Target, an HTH luxR-type domain-containing protein from Pseudomonadota: MNLNTHETDLVFSIMRDLSGDFDHAQVRQRVGSRLLELLNAEYFASFVWDQDANKFLSCVQINMCLDNLSRYEAYYQFHDPITPMLQRRRKATPVSQVLSHKRLVKTEFFNDFLKQDGLCYGINYFAYDRGTNIGDVRVWRGKSAEDFSARDAMIIDAIGPSFVNALIRAHKLDETLPALRFSQISAQLQLTNREVEIADMLVVGFTDNEICQKLCFSKSTLRTHIGSIFRKSDLNRRTQLSQFLADQVNLLH

Starting design, a 63-residue minibinder: GIYIGVELTPEQAKTVKRELRKIKRAFREAMFKGDKDAVQSAFASVQELYDAVQEWKERRERQ

This is the structural model for those sequences.
């Protein structure tokens, strides 16, 4: 197949990003952004299969509705007529090759989930490390576009081995530097030293009274600090904050 | 063009562009022929080039 100069430049931009020391979500985000331009597509999603939870988690997305993706995580992935078949292909596969488009558009999954974001034609690539699903690429076009071609699949398949290697490398880095990742999360949120102390105690599970006693705060002062942490983390509930911080520490594993 | 490192010298940038052009040509030929091994060889070459660029940046920072 022939690639023009622009397409070749985009492929090599992907290869440069895949050669870097990015975390797992950043690898998927960067590849997704470039694939949308390379394949003239509009929508991107990427998940990681979580063996313990027995479901897809850790969504990375471009141009999709977050509320709808939350419903995918909680519900639609368990009524997904295409992903189980796509996972088995071990190569870039247009959705229409596992379920004809005519049949897909009649499903609840299409009408209640895909169509709500404007998704119509899709192509997927699932990355495996020795039989384990370690991440994926899900590219979608709207109804006014054409389905993905064998050419599009060949382009993704050319990138595929490097994508797998980058995800494996990102996973090893996360296992090696969990404490560094927690420090980075705190710095990214721009927490003050006092806010970090409070966040650490929330993760451990201290109550408000225990925090106040330990740090010599009134409850009013504590609420002010927790409010600041909420604003910096874009959260609005104590339970969300404690779980968010605990999840971030655990996900660095 | 492909963005390759912000702080390369003009001479280093010219070398990177030249080598990258050669690798891109090999990649396009490999894709045209359907030669999967040659595609992966081209990608290995770009990895080596990127590694070299990173070494140049690190050595300059130590100076």
């Amino acid at each position: 197949m022939n690639l023009n100069t622009h397409e070749t430049d985009l492929v090599f931009s992907i290869m440069r990003d895949l050669s870097g020391d990015f975390d797992h979500a950043q690898v998927r985000q960067r590849v997704g952004s470039r694939l949308l331009e390379l394949l003239n597509a509009e929508y991107f999603a990427s998940f990681v299969w979580d063996q313990d939870a027995n479901k897809f988690l850790s969504c990375v997305q471009i141009n999709m509705c977050l509320d709808n993706l939350s419903r995918y995580e909680a519900y639609y992935q368990f009524h997904d007529p295409i992903t189980p078949m796509l996972q088995r292909r071990r190569k870039a596969t247009p959705v229409s090759q596992v379920l004809s488009h005519k049949r897909l558009v009649k499903t609840e999954f299409f009408n209640d989930f895909l169509k709500q974001d404007g998704l119509c034609y899709g192509i997927n690539y699932f990355a495996y490390d020795r039989g384990t699903n370690i991440g994926d690429v899900r590219v979608w076009r709207g109804k006014s576009a054409e389905d993905f071609s064998a050419r599009d699949a060949m382009i993704i398949d050319a990138i595929g081995p490097s994508f797998v290697n980058a995800l494996i490398r990102a996973h090893k880095l996360d296992e090696t530097l969990p404490a560094l990742r927690f420090s980075q999360i705190s710095a990214q949120l721009q927490l003050t030293n006092r806010e970090v102390e409070i966040a650490d105690m929330l993760v451990v599970g201290f109550t408000d009274n225990e925090i106040c006693q330990k740090l010599c705060f009134s409850k009013s002062t504590l609420r002010t600090h927790i409010g600041s942490i909420f604003r910096k983390s874009d959260l609005n509930r104590r339970t969300q904050l404690s779980q968010f911080l605990a999840d971030q520490v655990n996900l660095l594993h | 063009g492909i963005y390759i490192g912000v702080e390369l010298t003009p001479e280093q940038a010219k070398t990177v562009k030249r080598e990258l052009r050669k690798i891109k040509r090999a990649f396009r030929e490999a894709m045209f022929k359907g030669d999967k091994d040659a595609v992966q060889s081209a990608f290995a070459s770009v990895q080596e080039l990127y590694d070299a660029v990173q070494e140049w940046k690190e050595r300059r920072e130590r100076q």

The site combines the target's N-terminal loop and helix (M1 to G20) with a second helical stretch (M154 to S162). Target L3, V11, F12, M15, I155 and A158 provide nonpolar surface, alongside polar T8 and S19 and charged D9 and R16. Binder helix 1 contacts mainly the target's N-terminal region up to F12, while helix 2 spans both stretches.

All structures and effects on binding are computational predictions, not measurements. Mutations refer to the binder, and each variant is compared with its parent, the best design at that point.

## Variant 1

The Y3->R + I23->V variant is predicted to be a much weaker binder than the starting design. Binder I23 rests against target F12, whereas Y3 has no persistent contact. Shortening I23 may uncover part of that ring, but the variant has no reliable pose and the mutations are not separated.

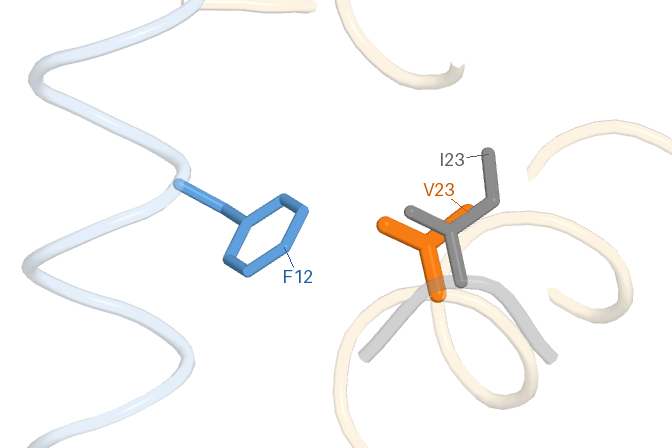
I23->V overlaid on the parent's pose near target F12, with the old side chain gray, the new one orange and the target blue. Dashes in these pictures mark polar contacts in a single prediction; the discussion ignores those that don't recur across predictions.

## Variant 2

Y3->F + K24->Q is predicted to weaken binding greatly. Binder K24 lies along target T8 and F12 and forms a salt bridge with D9. Neutral glutamine cannot keep that charge pair, a plausible cost, although Y3->F may contribute and the new pose is uncertain.

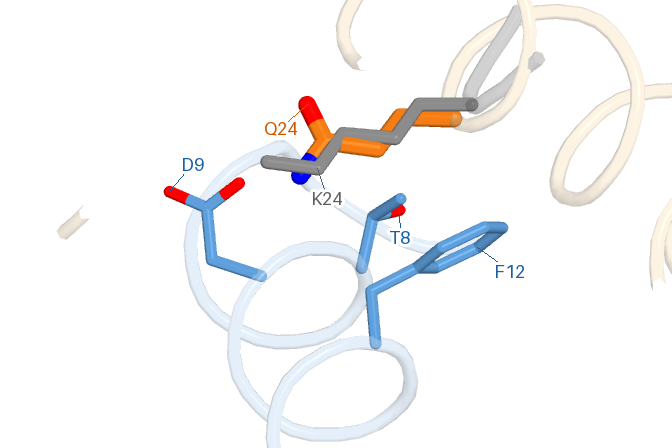
K24->Q on the parent's pose, with target T8, D9 and F12.

## Variant 3

The F32->M variant is modelled to bind far less strongly than the parent. Binder F32 touches target N2 and makes a backbone hydrogen bond with target M1. Methionine could keep that bond, so the contacts do not explain why no dependable pose emerges.

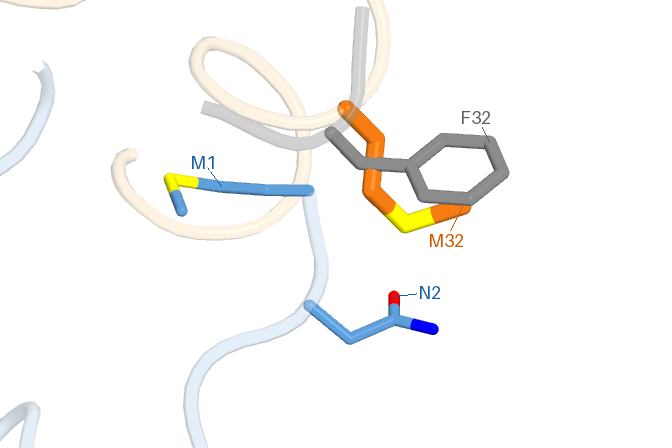
F32->M on the parent's pose, with target M1 and N2.

## Variant 4

Predicted binding after K24->H is sharply reduced. Histidine is shorter than lysine and mostly uncharged, so it probably pairs poorly with target D9. Its contacts cannot be assigned reliably.

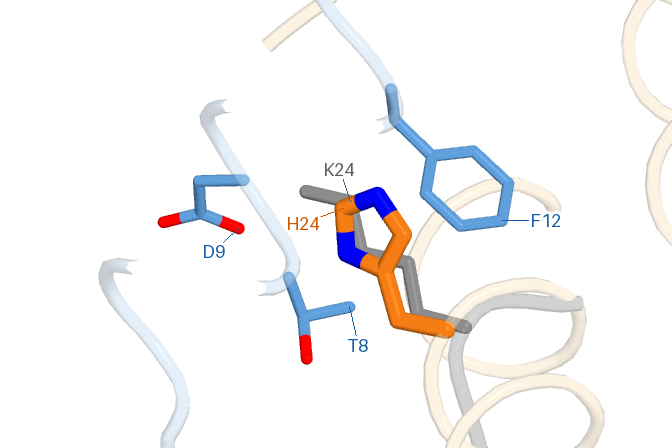
K24->H on the parent's pose, with target T8, D9 and F12.

## Variant 5

The computed effect of Y50->K on binding is strongly unfavorable. The parent's tyrosine lies against target R16 and S19, while the variant's placement is uncertain. Lysine removes the ring and would bring positive charge near the arginine, both plausible penalties.

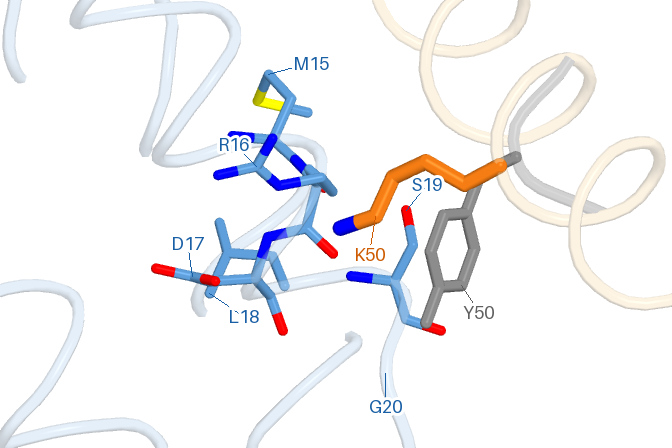
Y50->K on the parent's pose, with target M15 through G20.

## Variant 6

Against the target, F32->K is predicted to perform far better than the parent, and it is carried forward. The backbone hydrogen bond to target M1 persists, while contact with target N2 disappears. Lysine may suit this edge of the site better than a nonpolar residue, but no new contact accounts for the gain.

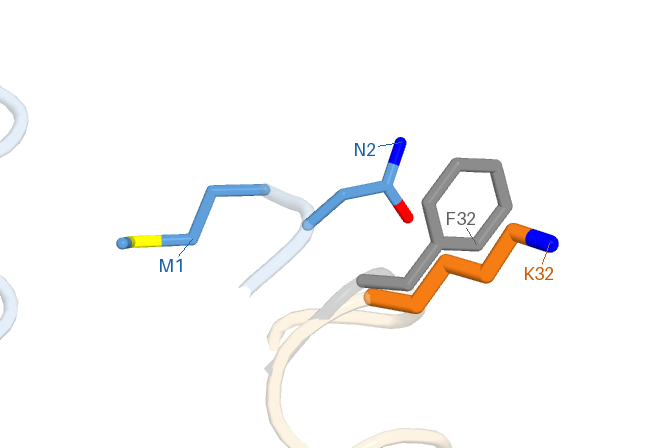
F32->K with target M1 and N2.

## Variant 7

With K32 in place, the Y50->K variant is predicted to be a far weaker binder than its parent. Lysine still touches target S19 but loses target R16. This suggests that the arginine is better served by a ring face than by another cation.

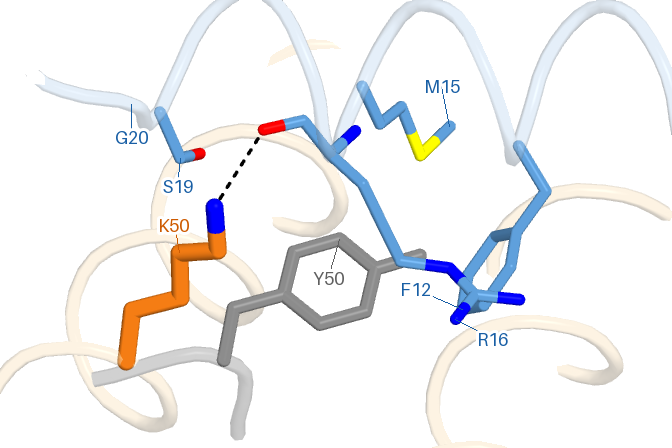
Y50->K with target F12, M15, R16, S19 and G20.

## Variant 8

L20->R is predicted to weaken binding substantially. Binder L20 only grazes target F12 in this parent. Arginine packs against that ring but sits near target R16, where repulsion is likely. Binder F27 and F43 both lose target F12, and F27 also loses target T8. New contacts of binder F43 with target I159 and binder V46 with target M15 apparently do not compensate.

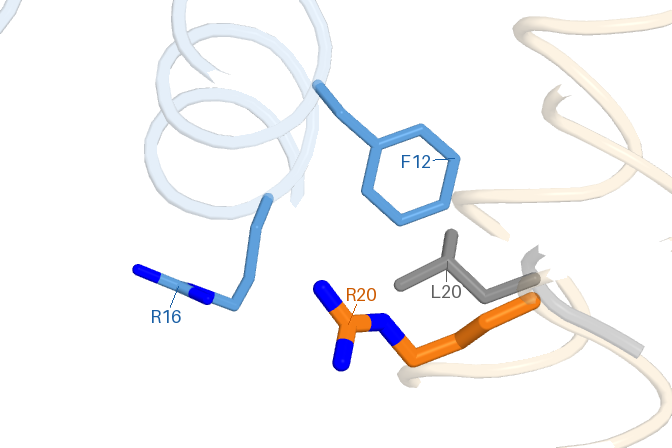
L20->R with target F12 and R16.

## Variant 9

The V46->F + Y50->W variant is modelled to bind more strongly and becomes the parent. Where binder V46 reaches only target F12, phenylalanine also covers M15 and R16. Binder W50 keeps a ring against target R16 and hydrogen-bonds to target S19. Elsewhere, binder I2 gains target F12 and binder M31 gains target I155. Larger aromatics seem to cover this helix more fully, though neither mutation can be credited alone.

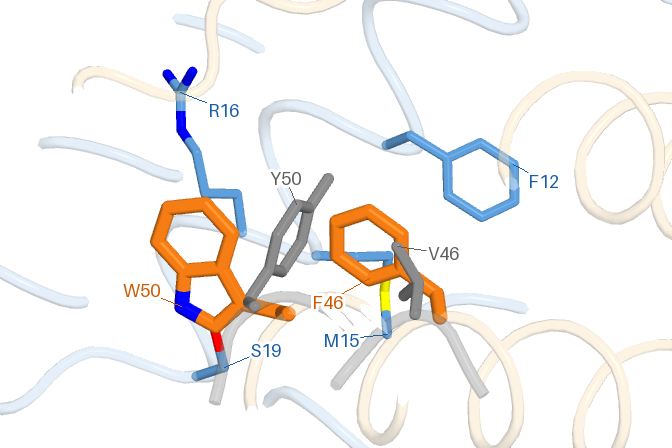
V46->F + Y50->W with target F12, M15, R16 and S19.

## Variant 10

After I23->R + W50->Y, predicted binding falls steeply. Binder residue 23 leaves target F12, and tyrosine keeps target R16 but lacks the hydrogen bond to S19. The pose shifts: among other changes, binder F27 trades target L3 for M15. A charge may be unwelcome where isoleucine covered the ring, but both mutations could contribute.

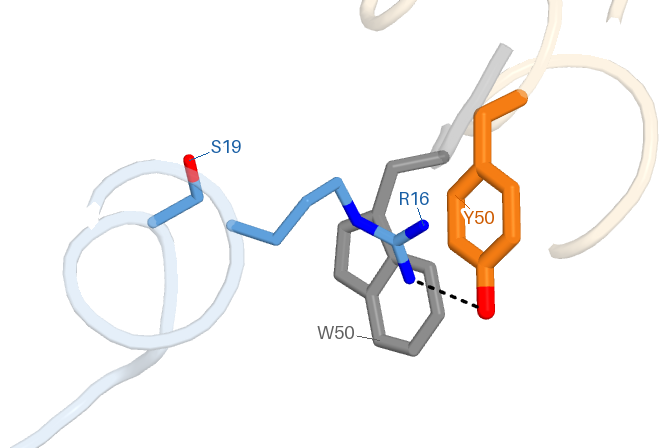
W50->Y with target R16 and S19.

## Variant 11

F27->Y + M31->K has a strongly unfavorable computed effect on binding. In the parent, binder F27 contacts target L3, T8, V11 and F12, and binder M31 contacts target M1, L3, I155 and A158. Burying a hydroxyl or a charge on this largely nonpolar surface is probably costly, although there is no trustworthy pose to inspect.

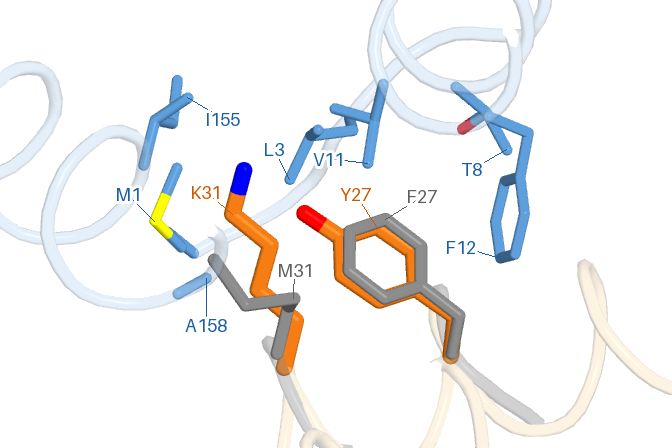
F27->Y + M31->K on the parent's pose, with target M1, L3, T8, V11, F12, I155 and A158.

## Variant 12

The K24->R variant is expected to perform about on par with the parent, and K24 is retained. Arginine preserves the salt bridge to target D9 and the packing against T8 and F12, though binder F27 loses target T8. Either long, positive side chain appears to serve.

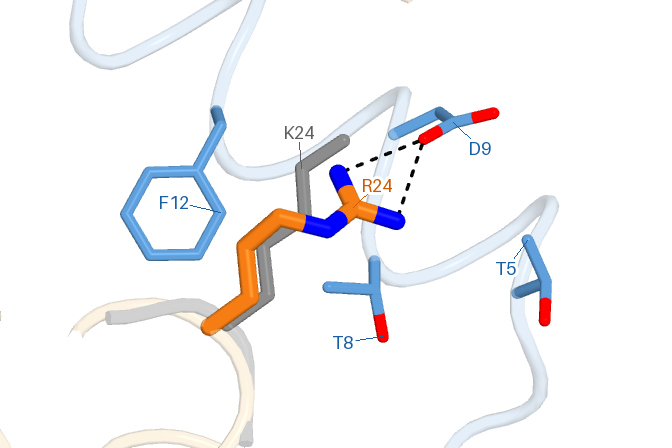
K24->R with target T5, T8, D9 and F12.

## Variant 13

The E19->Y + F27->L variant is predicted to be a much weaker binder than the parent. Its pose is unresolved. Binder E19 has no stable target contact, so the likelier cause is that leucine cannot span target L3 to F12 as phenylalanine does, although this is not isolated.

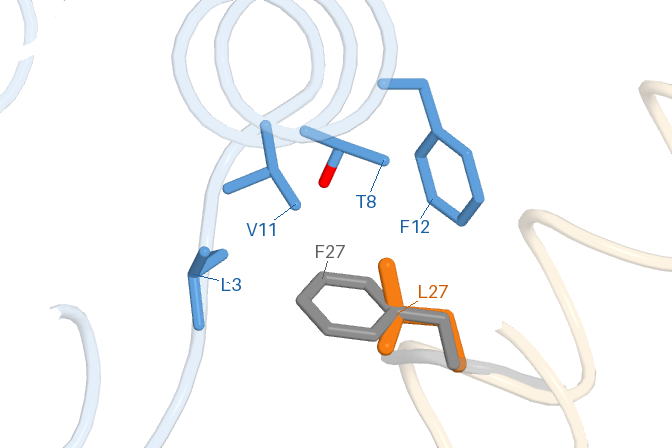
F27->L on the parent's pose, with target L3, T8, V11 and F12.

## Variant 14

K24->T + F46->N is predicted to weaken binding severely. Threonine cannot form the salt bridge with target D9, and asparagine offers a small polar group where a ring covered target F12, M15 and R16. Either loss could explain why the binder is no longer placed with confidence.

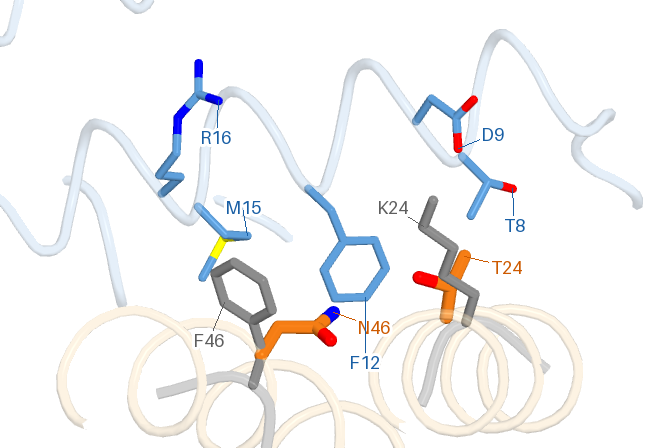
K24->T + F46->N on the parent's pose, with target T8, D9, F12, M15 and R16.

## Variant 15

The K24->Y + W50->S variant is modelled to bind far less strongly than the parent. No reliable pose is obtained. Tyrosine lacks the charge that complements target D9, and serine is probably too small to replace the indole against target R16. Their separate costs are unknown.

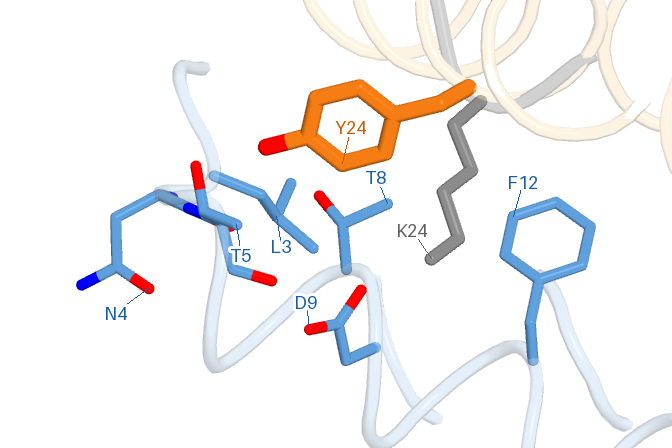
K24->Y on the parent's pose, with target residues including T8, D9 and F12.

## Variant 16

Predicted binding after I4->F + W56->I is improved, and both mutations are carried forward. Neither original residue contacts the target consistently. Binder F4 now reaches from a loop to target R16, while binder I56 stays off the interface. Binder W50 gains target G20, and binder I2 loses target F12. The added ring against the arginine is a plausible source of the gain, but an indirect effect of W56->I is not excluded.

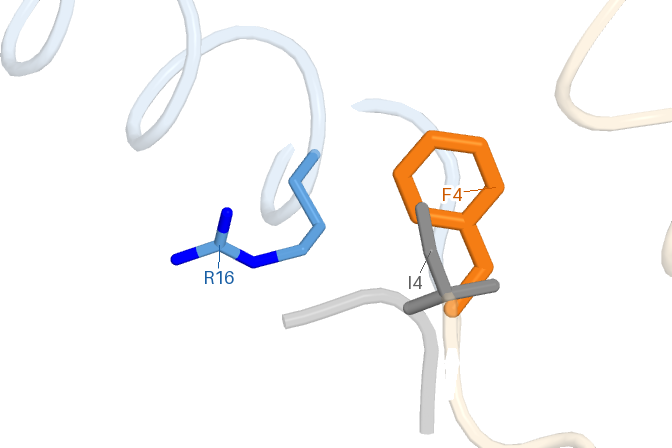
I4->F with target R16, the parent overlaid on the new pose.

## Variant 17

The computed effect of F27->Y + F46->M on binding is highly unfavorable. The variant has no well-defined pose. Tyrosine again adds a hydroxyl near nonpolar target L3 and V11, while methionine gives up the flat ring beside target F12, M15 and R16. Either may be responsible.

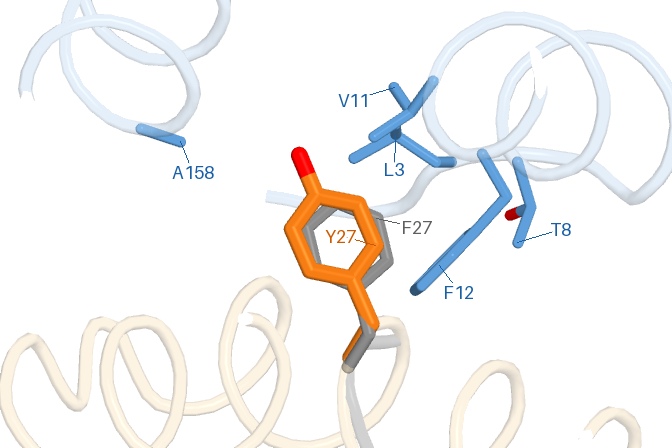
F27->Y on the parent's pose, with target L3, T8, V11, F12 and A158.

## Variant 18

Against the target, F43->L is predicted to perform about as well as the parent, and F43 is retained. Leucine keeps target F12 and M15 but loses V11 and A158, while binder F27 loses target L3 and T8. The remaining nonpolar packing may suffice, though the contacts do not show why these losses cost so little.

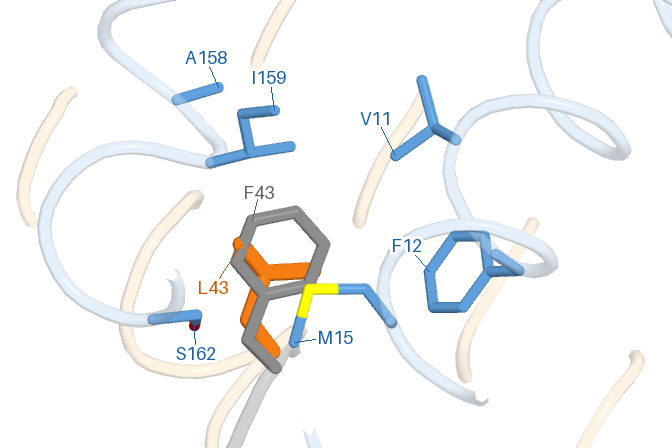
F43->L with target V11, F12, M15, A158, I159 and S162.

## Best design and site preferences

The best design carries I4->F + F32->K + V46->F + Y50->W + W56->I. It is predicted to bind far better than the start, with a confidently modelled interface.

Final sequence: GIYFGVELTPEQAKTVKRELRKIKRAFREAMKKGDKDAVQSAFASFQELWDAVQEIKERRERQ

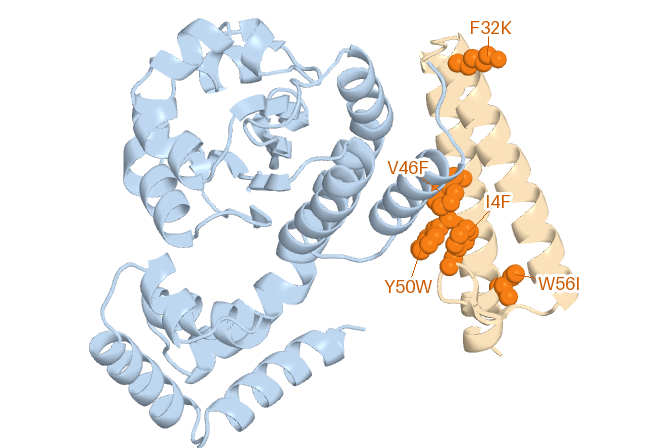
The final complex, with the target pale blue, the binder pale orange and the side chains that differ from the start as orange spheres.

The predictions favor a nonpolar core of binder I23, F27, M31, F43 and F46 over target L3, V11, F12, M15 and A158. Leucine is tolerated at binder position 43, whereas every variant replacing I23, F27, M31 or F46 fares much worse, always as a double mutant. Binder R28, V39, Q40 and Q47 add hydrogen bonds or packing but are not varied.

Around that core, the predictions favor lysine or arginine at binder position 24 to pair with target D9, and lysine over phenylalanine or methionine at 32. Target R16 is best met by aromatic rings, here binder F4, F46 and W50. The changes to avoid are positive charge near that arginine (binder positions 20 and 50), loss of charge at 24, and polar groups in the core.